Researcher: The target is small ribosomal subunit protein uS17, with this sequence: MSVRDIGIDVTKPAGTCSDAKCPFHGTLPVRGRVFKGEVISSLAAKSATVRWEFAQFVTKYERYARRNTKVVAYSPSCIGAKKGDIVRVAECRPLSKTKRFVVIEKVTAGEKK

The starting nanobody, numbered sequentially along its chain, is: QVQLVESGGGLVQTGGSLRLSCAASGRTDSIKYMGWFRQAPGKEREFVSSILLDYGGTFYANSVKGRFTISRDNAKNTVYLQMNSLKAEDTAVYYCAADDSDGYLRYKAEAYDYWGQGTQVTVSS

Computed backbone of the complex, before any changes:
């Protein structure tokens, strides 16, 4: 089975799909920055809400504050991201009004035990 | 790629102190945050402390807050964990971890891509 090279060093999905929006089995190009985040919702079909933290300098107080970012990402079925998973998402062309990211990797938690 | 090597573990009595070191080598300019985790026998790996390398921020598990201090020597790409007032429950293998992703998930072991081999800390009475 041929899995498309997306130009980013990630573990390729073990599963397959025929979705044109899949960056591995379809044609969706990925570009820009890659972020690691936690899936906080995956109830909508082929969508995942992903969250991560960053530090932002707040000029008014001249100090850094912790901030959260949440994005809605396209979630290919061949990756199968679920709530609680740690995933990598990449920027892509707009797929809908709010969907500008795609899940490109489910970070395996490692085999414990 | 990034390699991490821990040192400074050992045997210490309750109430004592140890200082762990973690030396990073390889593509160290890409590292965004580093942390310490520990694993006692029969338990899951747990978060101890982390530090943001770009903006400087430190985080601690509640069980170690006030007793442990994380710090960094940017000139050597080395992170330290000063462990004071050690207790028997602190006995564990301590692992250094690092990640190069934009954004961070400071307390989740699964979010860190690079790991050291671990250093044993044993606290006896």
């Amino acid at each position: 089975m041929s899995v498309r090279d997306i130009g980013i060093d990630v573990t390729k999905p073990a599963g397959t799909c025929s979705d044109a929006k899949c960056p591995f089995h379809g044609t969706l190009p990925v570009r820009g920055r890659v972020f690691k985040g936690e899936v906080i919702s995956s109830l909508a079909a082929k969508s995942a809400t992903v969250r991560w933290e960053f530090a932002q300098f707040v000029t008014k107080y001249e100090r850094y504050a912790r901030r959260n970012t949440k994005v809605v990402a396209y979630s290919p079925s061949c990756i199968g991201a679920k709530k609680g998973d740690i995933v990598r998402v990449a920027e892509c062309r707009p797929l809908s009004k709010t969907k500008r990211f795609v899940v490109i990797e489910k970070v395996t938690a490692g085999e414990k035990k | 790629q990034v390699q991490l090597v821990e040192s400074g573990g050992g045997l210490v009595q309750t109430g004592g102190s140890l200082r762990l070191s973690c030396a990073a080598s390889g593509r160290t300019d890409s590292i965004k945050y580093m942390g310490w985790f520990r694993q006692a026998p029969g338990k899951e790996r747990e978060f101890v402390s982390s530090i943001l390398l770009d903006y400087g921020g430190t985080f601690y598990a509640n069980s170690v807050k006030g007793r442990f201090t994380i710090s960094r020597d940017n000139a050597k790409n080395t992170v330290y964990l000063q462990m004071n007032s050690l207790k028997a429950e602190d006995t564990a293998v301590y692992y250094c971890a690092a990640d190069d992703s934009d954004g961070y998930l400071r307390y989740k072991a699964e979010a860190y891509d690079y790991w050291g081999q671990g250093t044993q800390v044993t606290v006896s009475s």

Modeller: Every structure and binding effect we discuss is a computed prediction, not a measurement.

Researcher: What does p.Leu105Gln do in the binder's CDR3?

Modeller: Leu105 rests against the target's Gly37, Glu38 and Ile86. With glutamine, predicted binding is weaker. The variant has no reliable pose, so its contacts are unknown, but a polar amide probably suits this strand surface less well than a hydrophobic side chain.

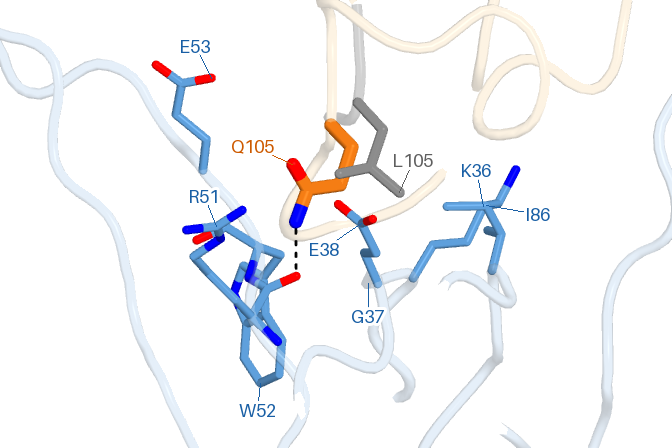
The site of p.Leu105Gln with the target's Gly37, Glu38 and Ile86, showing the old side chain in gray, the new one in orange and target residues in blue. Throughout, dashed lines are the polar contacts of just the one model drawn; only those that persist from model to model count as bonds in the text.

Researcher: And p.Glu110Tyr, further along that loop?

Modeller: Glu110 lies against the target's Ala109. The predicted effect is negative. Again no trustworthy pose emerges, so I cannot tell whether the added ring or the lost charge is responsible.

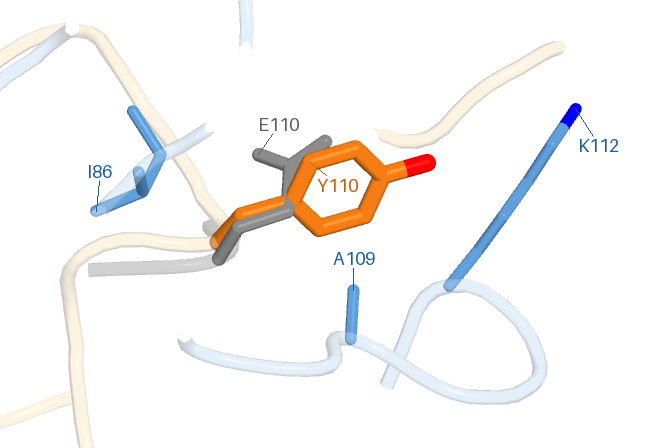
The edit p.Glu110Tyr, with the target's Ile86, Ala109 and Lys112.

Researcher: What about p.Phe59Arg in CDR2?

Modeller: Phe59 leans on the target's Arg66. Predicted affinity rises, and this variant becomes the working design. Arg59 still touches Arg66 and adds a salt bridge to the target's Glu53. That bridge seems to outweigh both the close approach of like charges and the loss of packing between the binder's Asp102 and the target's Arg33.

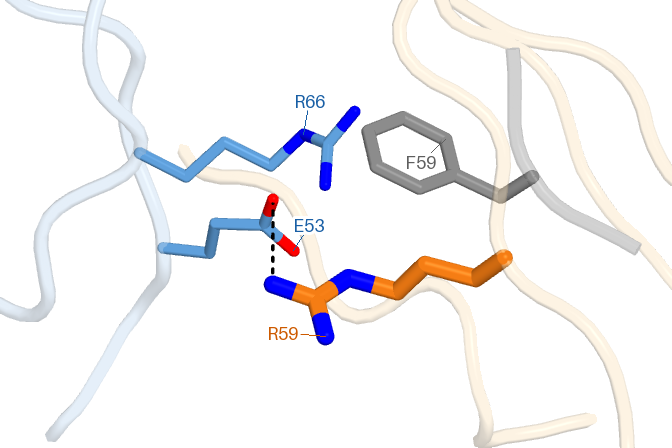
The edit p.Phe59Arg, with the target's Glu53 and Arg66.

Researcher: How does p.Asp113Gly compare with that design?

Modeller: Asp113, in CDR3, forms salt bridges with the target's Lys36 and Arg88. Predicted binding is about the same, so aspartate stays. Glycine makes no lasting contact, which suggests the bridges add little overall. Exposed charge pairs often barely repay the cost of shedding water.

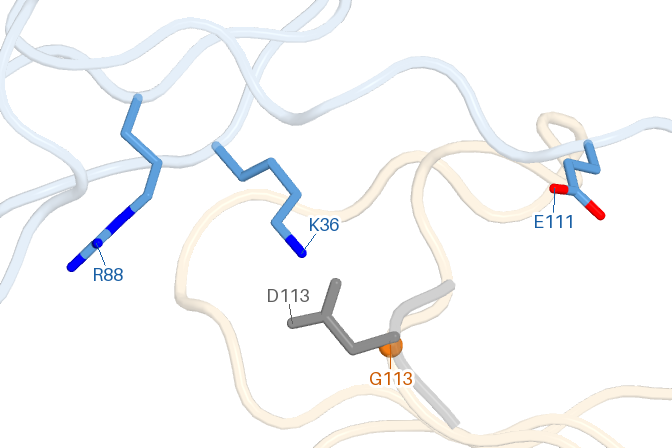
The edit p.Asp113Gly, with the target's Lys36 and Arg88.

Researcher: And its neighbour, with p.Tyr114Glu?

Modeller: Tyr114 of CDR3 has no consistent contact with the target. The variant ranks about level and is not kept. Glutamate finds no partner either, so this position probably lies outside the interface.

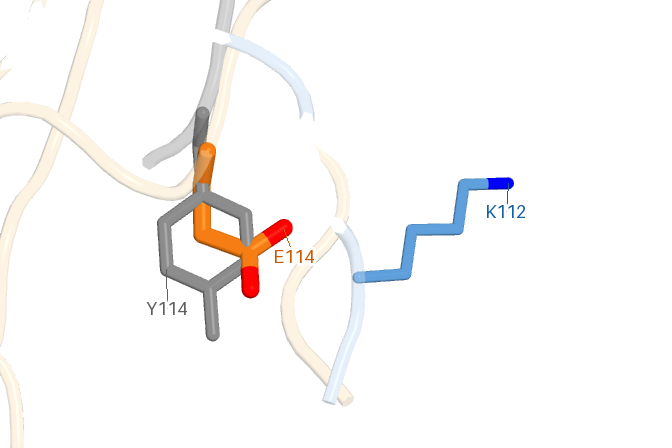
The edit p.Tyr114Glu, with the target's Lys112.

Researcher: What happens with p.Asp113Val?

Modeller: This also removes the aspartate that pairs with the target's Lys36 and Arg88. Predicted affinity hardly moves, and the working design stands. Valine only grazes Lys36, further evidence that the charge here is dispensable.

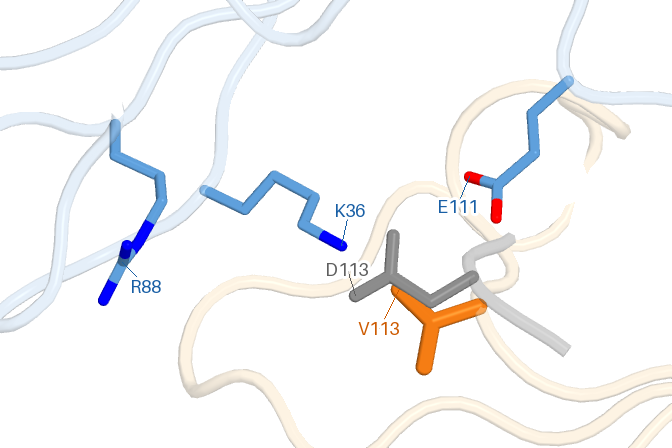
The edit p.Asp113Val, with the target's Lys36 and Arg88.

Researcher: Back in CDR2, what does p.Gly57Trp do?

Modeller: Gly57 has no side chain and no regular contact with the target. The predicted effect is neutral, so glycine remains. Tryptophan spreads across the target's Ala55, Tyr64, Ala65 and Arg66, and those contacts do not explain the lack of gain. Accommodating so large a ring may carry an offsetting cost.

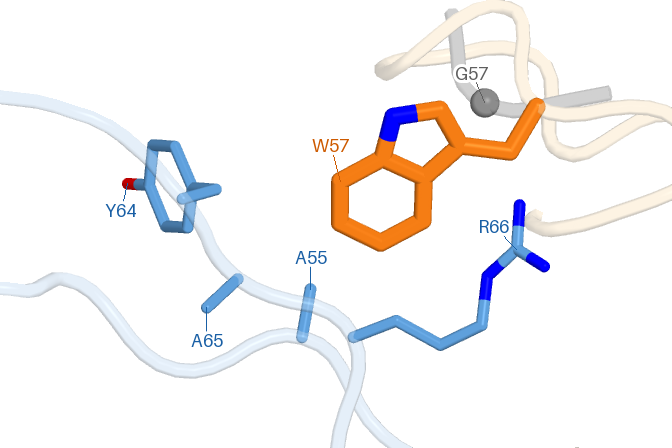
The edit p.Gly57Trp, with the target's Ala55, Tyr64, Ala65 and Arg66.

Researcher: How does p.Arg106Leu fare in CDR3?

Modeller: Arg106 makes a salt bridge with the target's Glu53. The edit is predicted to weaken binding and is dropped. Leucine makes no stable contact. The binder's Ser101 and Asp102 also lose their hydrogen bonds to the target's Lys36, and Leu105 loses its packing there, although Glu110 gains contact with the target's Ile86. Removing the charge pair seems to unsettle the wider loop.

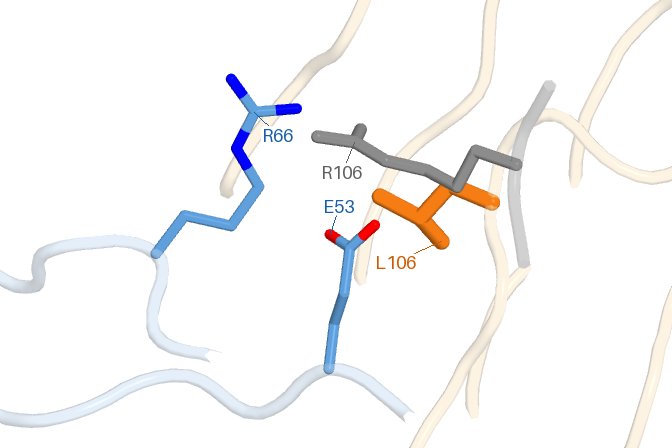
The edit p.Arg106Leu, with the target's Glu53 and Arg66.

Researcher: What about p.Gly57Ile?

Modeller: The glycine it replaces still has no steady hold on the target. Predicted binding is stronger, and Ile57 joins Arg59 in the working design. Isoleucine settles against the target's Tyr64 and Ala65. Since tryptophan covers more surface without a gain, the likely advantage is a compact hydrophobic shape that fits easily.

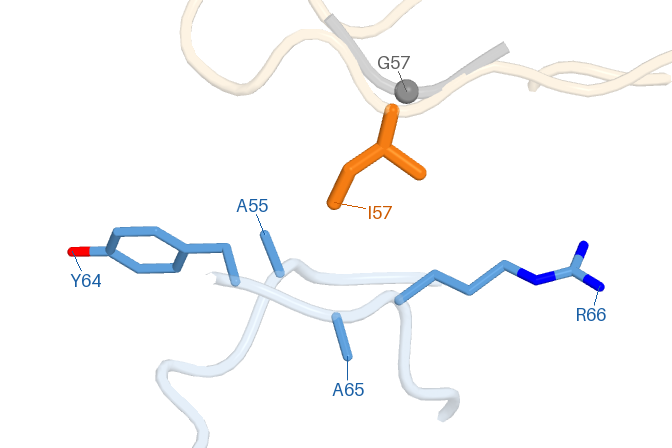
The edit p.Gly57Ile, with the target's Tyr64 and Ala65.

Researcher: And p.Asp113Asn on that background?

Modeller: Asp113 still bridges to the target's Lys36 and Arg88. Predicted binding is essentially unchanged, and the edit is not adopted. Asparagine hydrogen bonds to Lys36, while the binder's Lys108 loses its packing against the target's Glu38. With glycine and valine also tolerated, position 113 looks permissive.

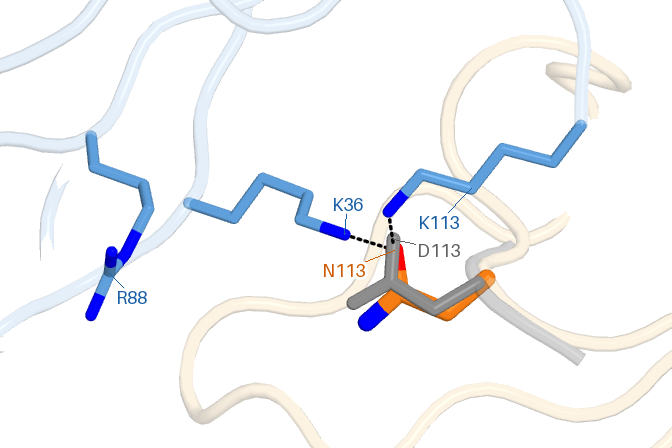
The edit p.Asp113Asn, with the target's Lys36 and Arg88.

Researcher: What does p.Tyr55Glu do in CDR2?

Modeller: The binder's Tyr55 sits against the target's Ala55 and Tyr64. Predicted affinity falls sharply. Glutamate touches the same residues, so the contacts alone do not account for it. Presumably this largely nonpolar patch favors a broad ring over a carboxylate with no charged partner.

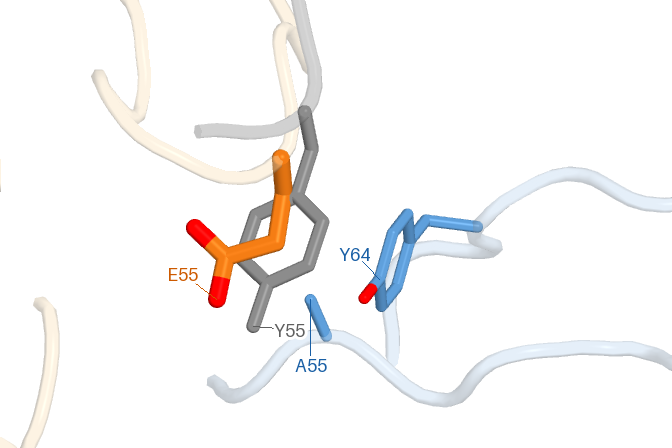
The edit p.Tyr55Glu, with the target's Ala55 and Tyr64.

Researcher: And p.Tyr104Asp in CDR3?

Modeller: Tyr104 lies along the target's Glu53 and Phe54, and its backbone hydrogen bonds to that of Glu53. The variant ranks far lower. No dependable pose is available, but aspartate would remove the aromatic surface and put a negative charge near Glu53, either of which could disturb the backbone pairing.

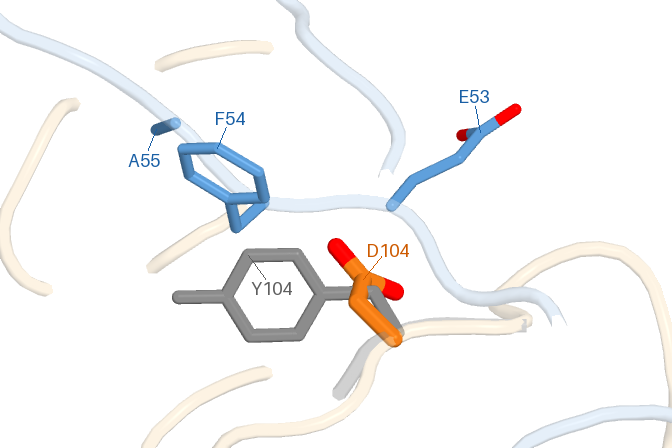
The edit p.Tyr104Asp, with the target's Glu53 and Phe54.

Researcher: How about p.Tyr55Pro?

Modeller: This replaces the binder's ring against the target's Ala55 and Tyr64. Predicted binding is much weaker. Proline reaches only Tyr64, and the binder's Ile57 shifts from the target's Ala65 to Ala55. The binder's Tyr104 and Lys108 also lose their packing with the target's Phe54 and Glu38, respectively. Taken with the glutamate result, this suggests the ring itself matters, and proline may also distort the loop.

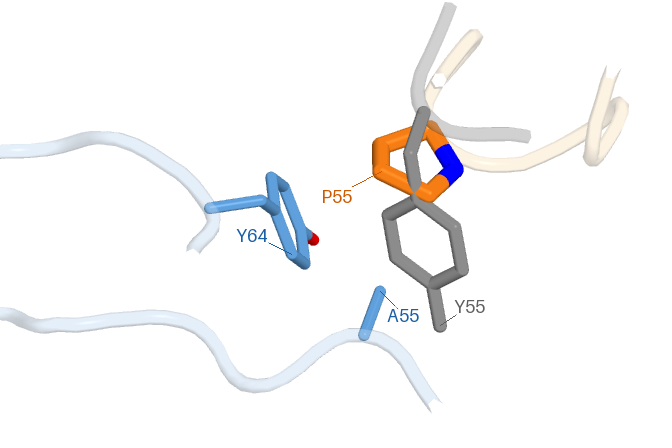
The edit p.Tyr55Pro, with the target's Ala55 and Tyr64.

Researcher: What happens with p.Arg106Glu?

Modeller: It reverses the charge of the binder residue that bridges to the target's Glu53. The edit is predicted to strengthen binding and enters the working design alongside Ile57 and Arg59. Glu106 forms a salt bridge with the target's Arg66, though it also sits near the like-charged Glu53. Either charge can find a partner here, which leucine cannot. With the binder's Arg59 already pairing with Glu53, an acid facing Arg66 probably balances the cluster better.

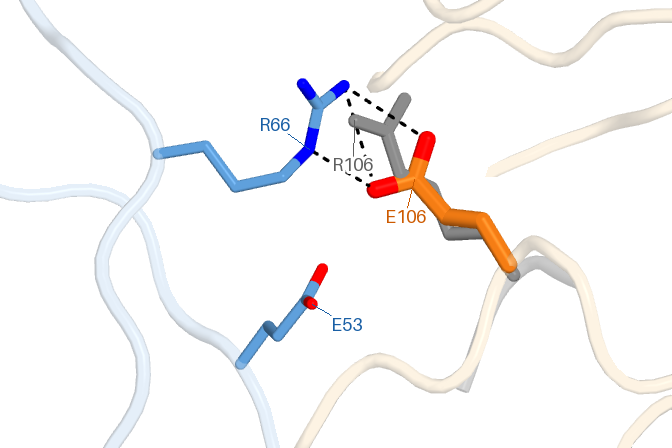
The edit p.Arg106Glu, with the target's Glu53 and Arg66.

Researcher: And p.Leu105Arg next door?

Modeller: Leu105 now nestles against the target's Lys36, Gly37, Glu38 and Ile86. The predicted effect is strongly negative. Arginine gains a salt bridge to Glu38 but leaves Lys36 and Ile86 and approaches the target's positive Arg51, which loses its hydrogen bond with the binder's Tyr107. As glutamine also ranks lower, hydrophobic packing seems worth more here than a polar interaction.

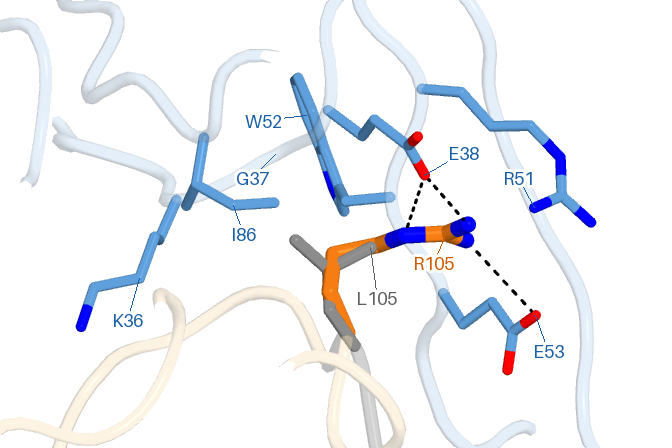
The edit p.Leu105Arg, with the target's Lys36, Glu38, Arg51 and Ile86.

Researcher: What does p.Arg59Phe do in this setting?

Modeller: It restores the original CDR2 residue in place of the arginine that bridges to the target's Glu53 and touches Arg66. Predicted affinity falls steeply, so Arg59 stays. Phenylalanine contacts Arg66, as the binder's Ile57 now does, but the bridge is gone. This loss is larger than the earlier gain from arginine, perhaps because Arg59 now also offsets the repulsion between the binder's Glu106 and the target's Glu53.

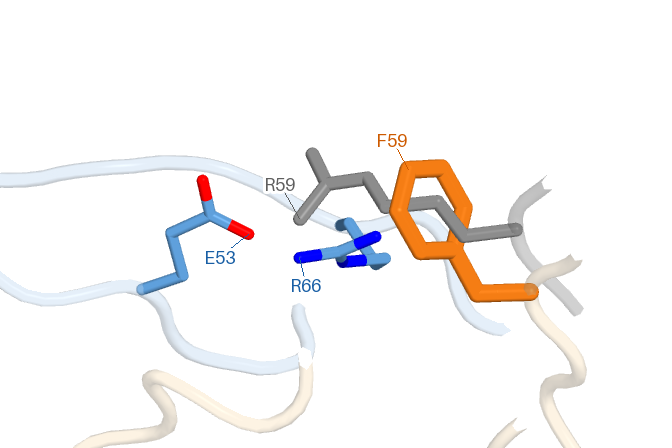
The edit p.Arg59Phe, with the target's Glu53 and Arg66.

Researcher: How does p.Glu110Asn fare?

Modeller: In the working design, this CDR3 glutamate only brushes the target's Ile86 and Val107. There is no appreciable change in predicted binding, and glutamate is retained. Asparagine rests against Ile86. The charge appears unnecessary, which hints that the earlier penalty for tyrosine comes from bulk, although the background differs.

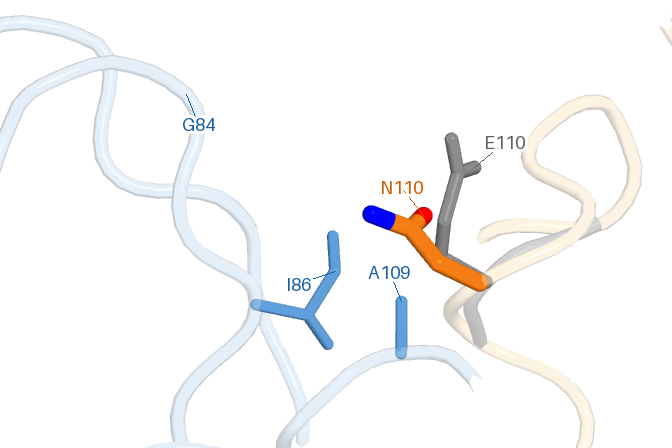
The edit p.Glu110Asn, with the target's Ile86 and Ala109.

Researcher: And p.Leu52Gln in CDR2?

Modeller: Leu52 makes only glancing contact with the target's Ala55 and Arg66. The variant ranks much lower and is discarded. Glutamine holds no contact, the binder's Ile57 picks up Ala55 and Arg66, and its Leu105 loses the target's Lys36. Such light direct contact hardly explains so large an effect, so leucine may instead support the shape of the binding loops.

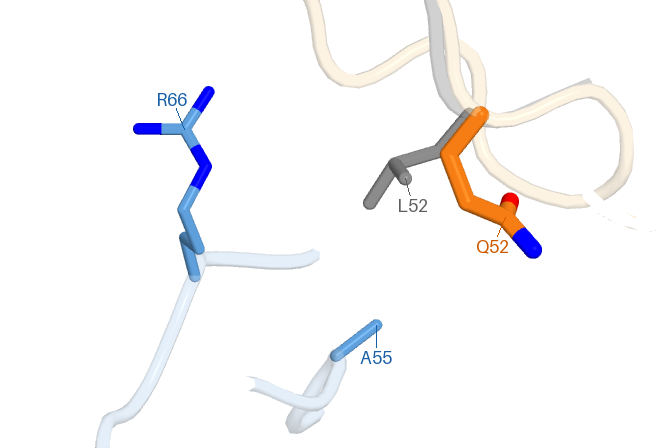
The edit p.Leu52Gln, with the target's Ala55 and Arg66.

Researcher: Which design comes out best overall?

Modeller: The one carrying p.Gly57Ile + p.Phe59Arg + p.Arg106Glu. Its predicted binding is much stronger than that of the starting nanobody, and its interface is modelled with moderate confidence.

Its sequence is: QVQLVESGGGLVQTGGSLRLSCAASGRTDSIKYMGWFRQAPGKEREFVSSILLDYGITRYANSVKGRFTISRDNAKNTVYLQMNSLKAEDTAVYYCAADDSDGYLEYKAEAYDYWGQGTQVTVSS

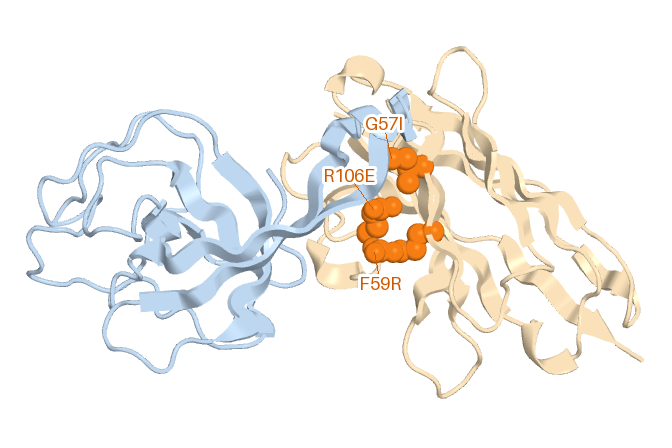
The whole final complex, with the target in pale blue, the binder in pale orange and the side chains that differ from the start as orange spheres.

Researcher: So what does this target want from a binder?

Modeller: The predictions favor hydrophobic cover on its strands, combined with matched charges. On the binder, that means aromatic Tyr55 and compact Ile57 around the target's Tyr64, Tyr104 along its Glu53 and Phe54, and Leu105 against its Gly37 and Ile86. Leu52 is worth keeping, probably as support. The target's Glu53 and Arg66 are best met by a positive residue at binder position 59 and a negative one at 106.

The binder's Asp99, Ser101, Asp102 and Ala111 engage the target's Lys36 in the model, and its Tyr107 and Lys108 meet Arg51 and Glu38, but no variant tests them directly. Binder positions 113 and 114 tolerate the changes tried.

The predictions argue against polar or charged replacements at binder positions 52, 55, 104 and 105, proline at 55, uncharged hydrophobic residues at 59 and 106, and tyrosine at 110. Extra contact area or a new salt bridge is not enough on its own, and a salt bridge that displaces hydrophobic packing is best avoided.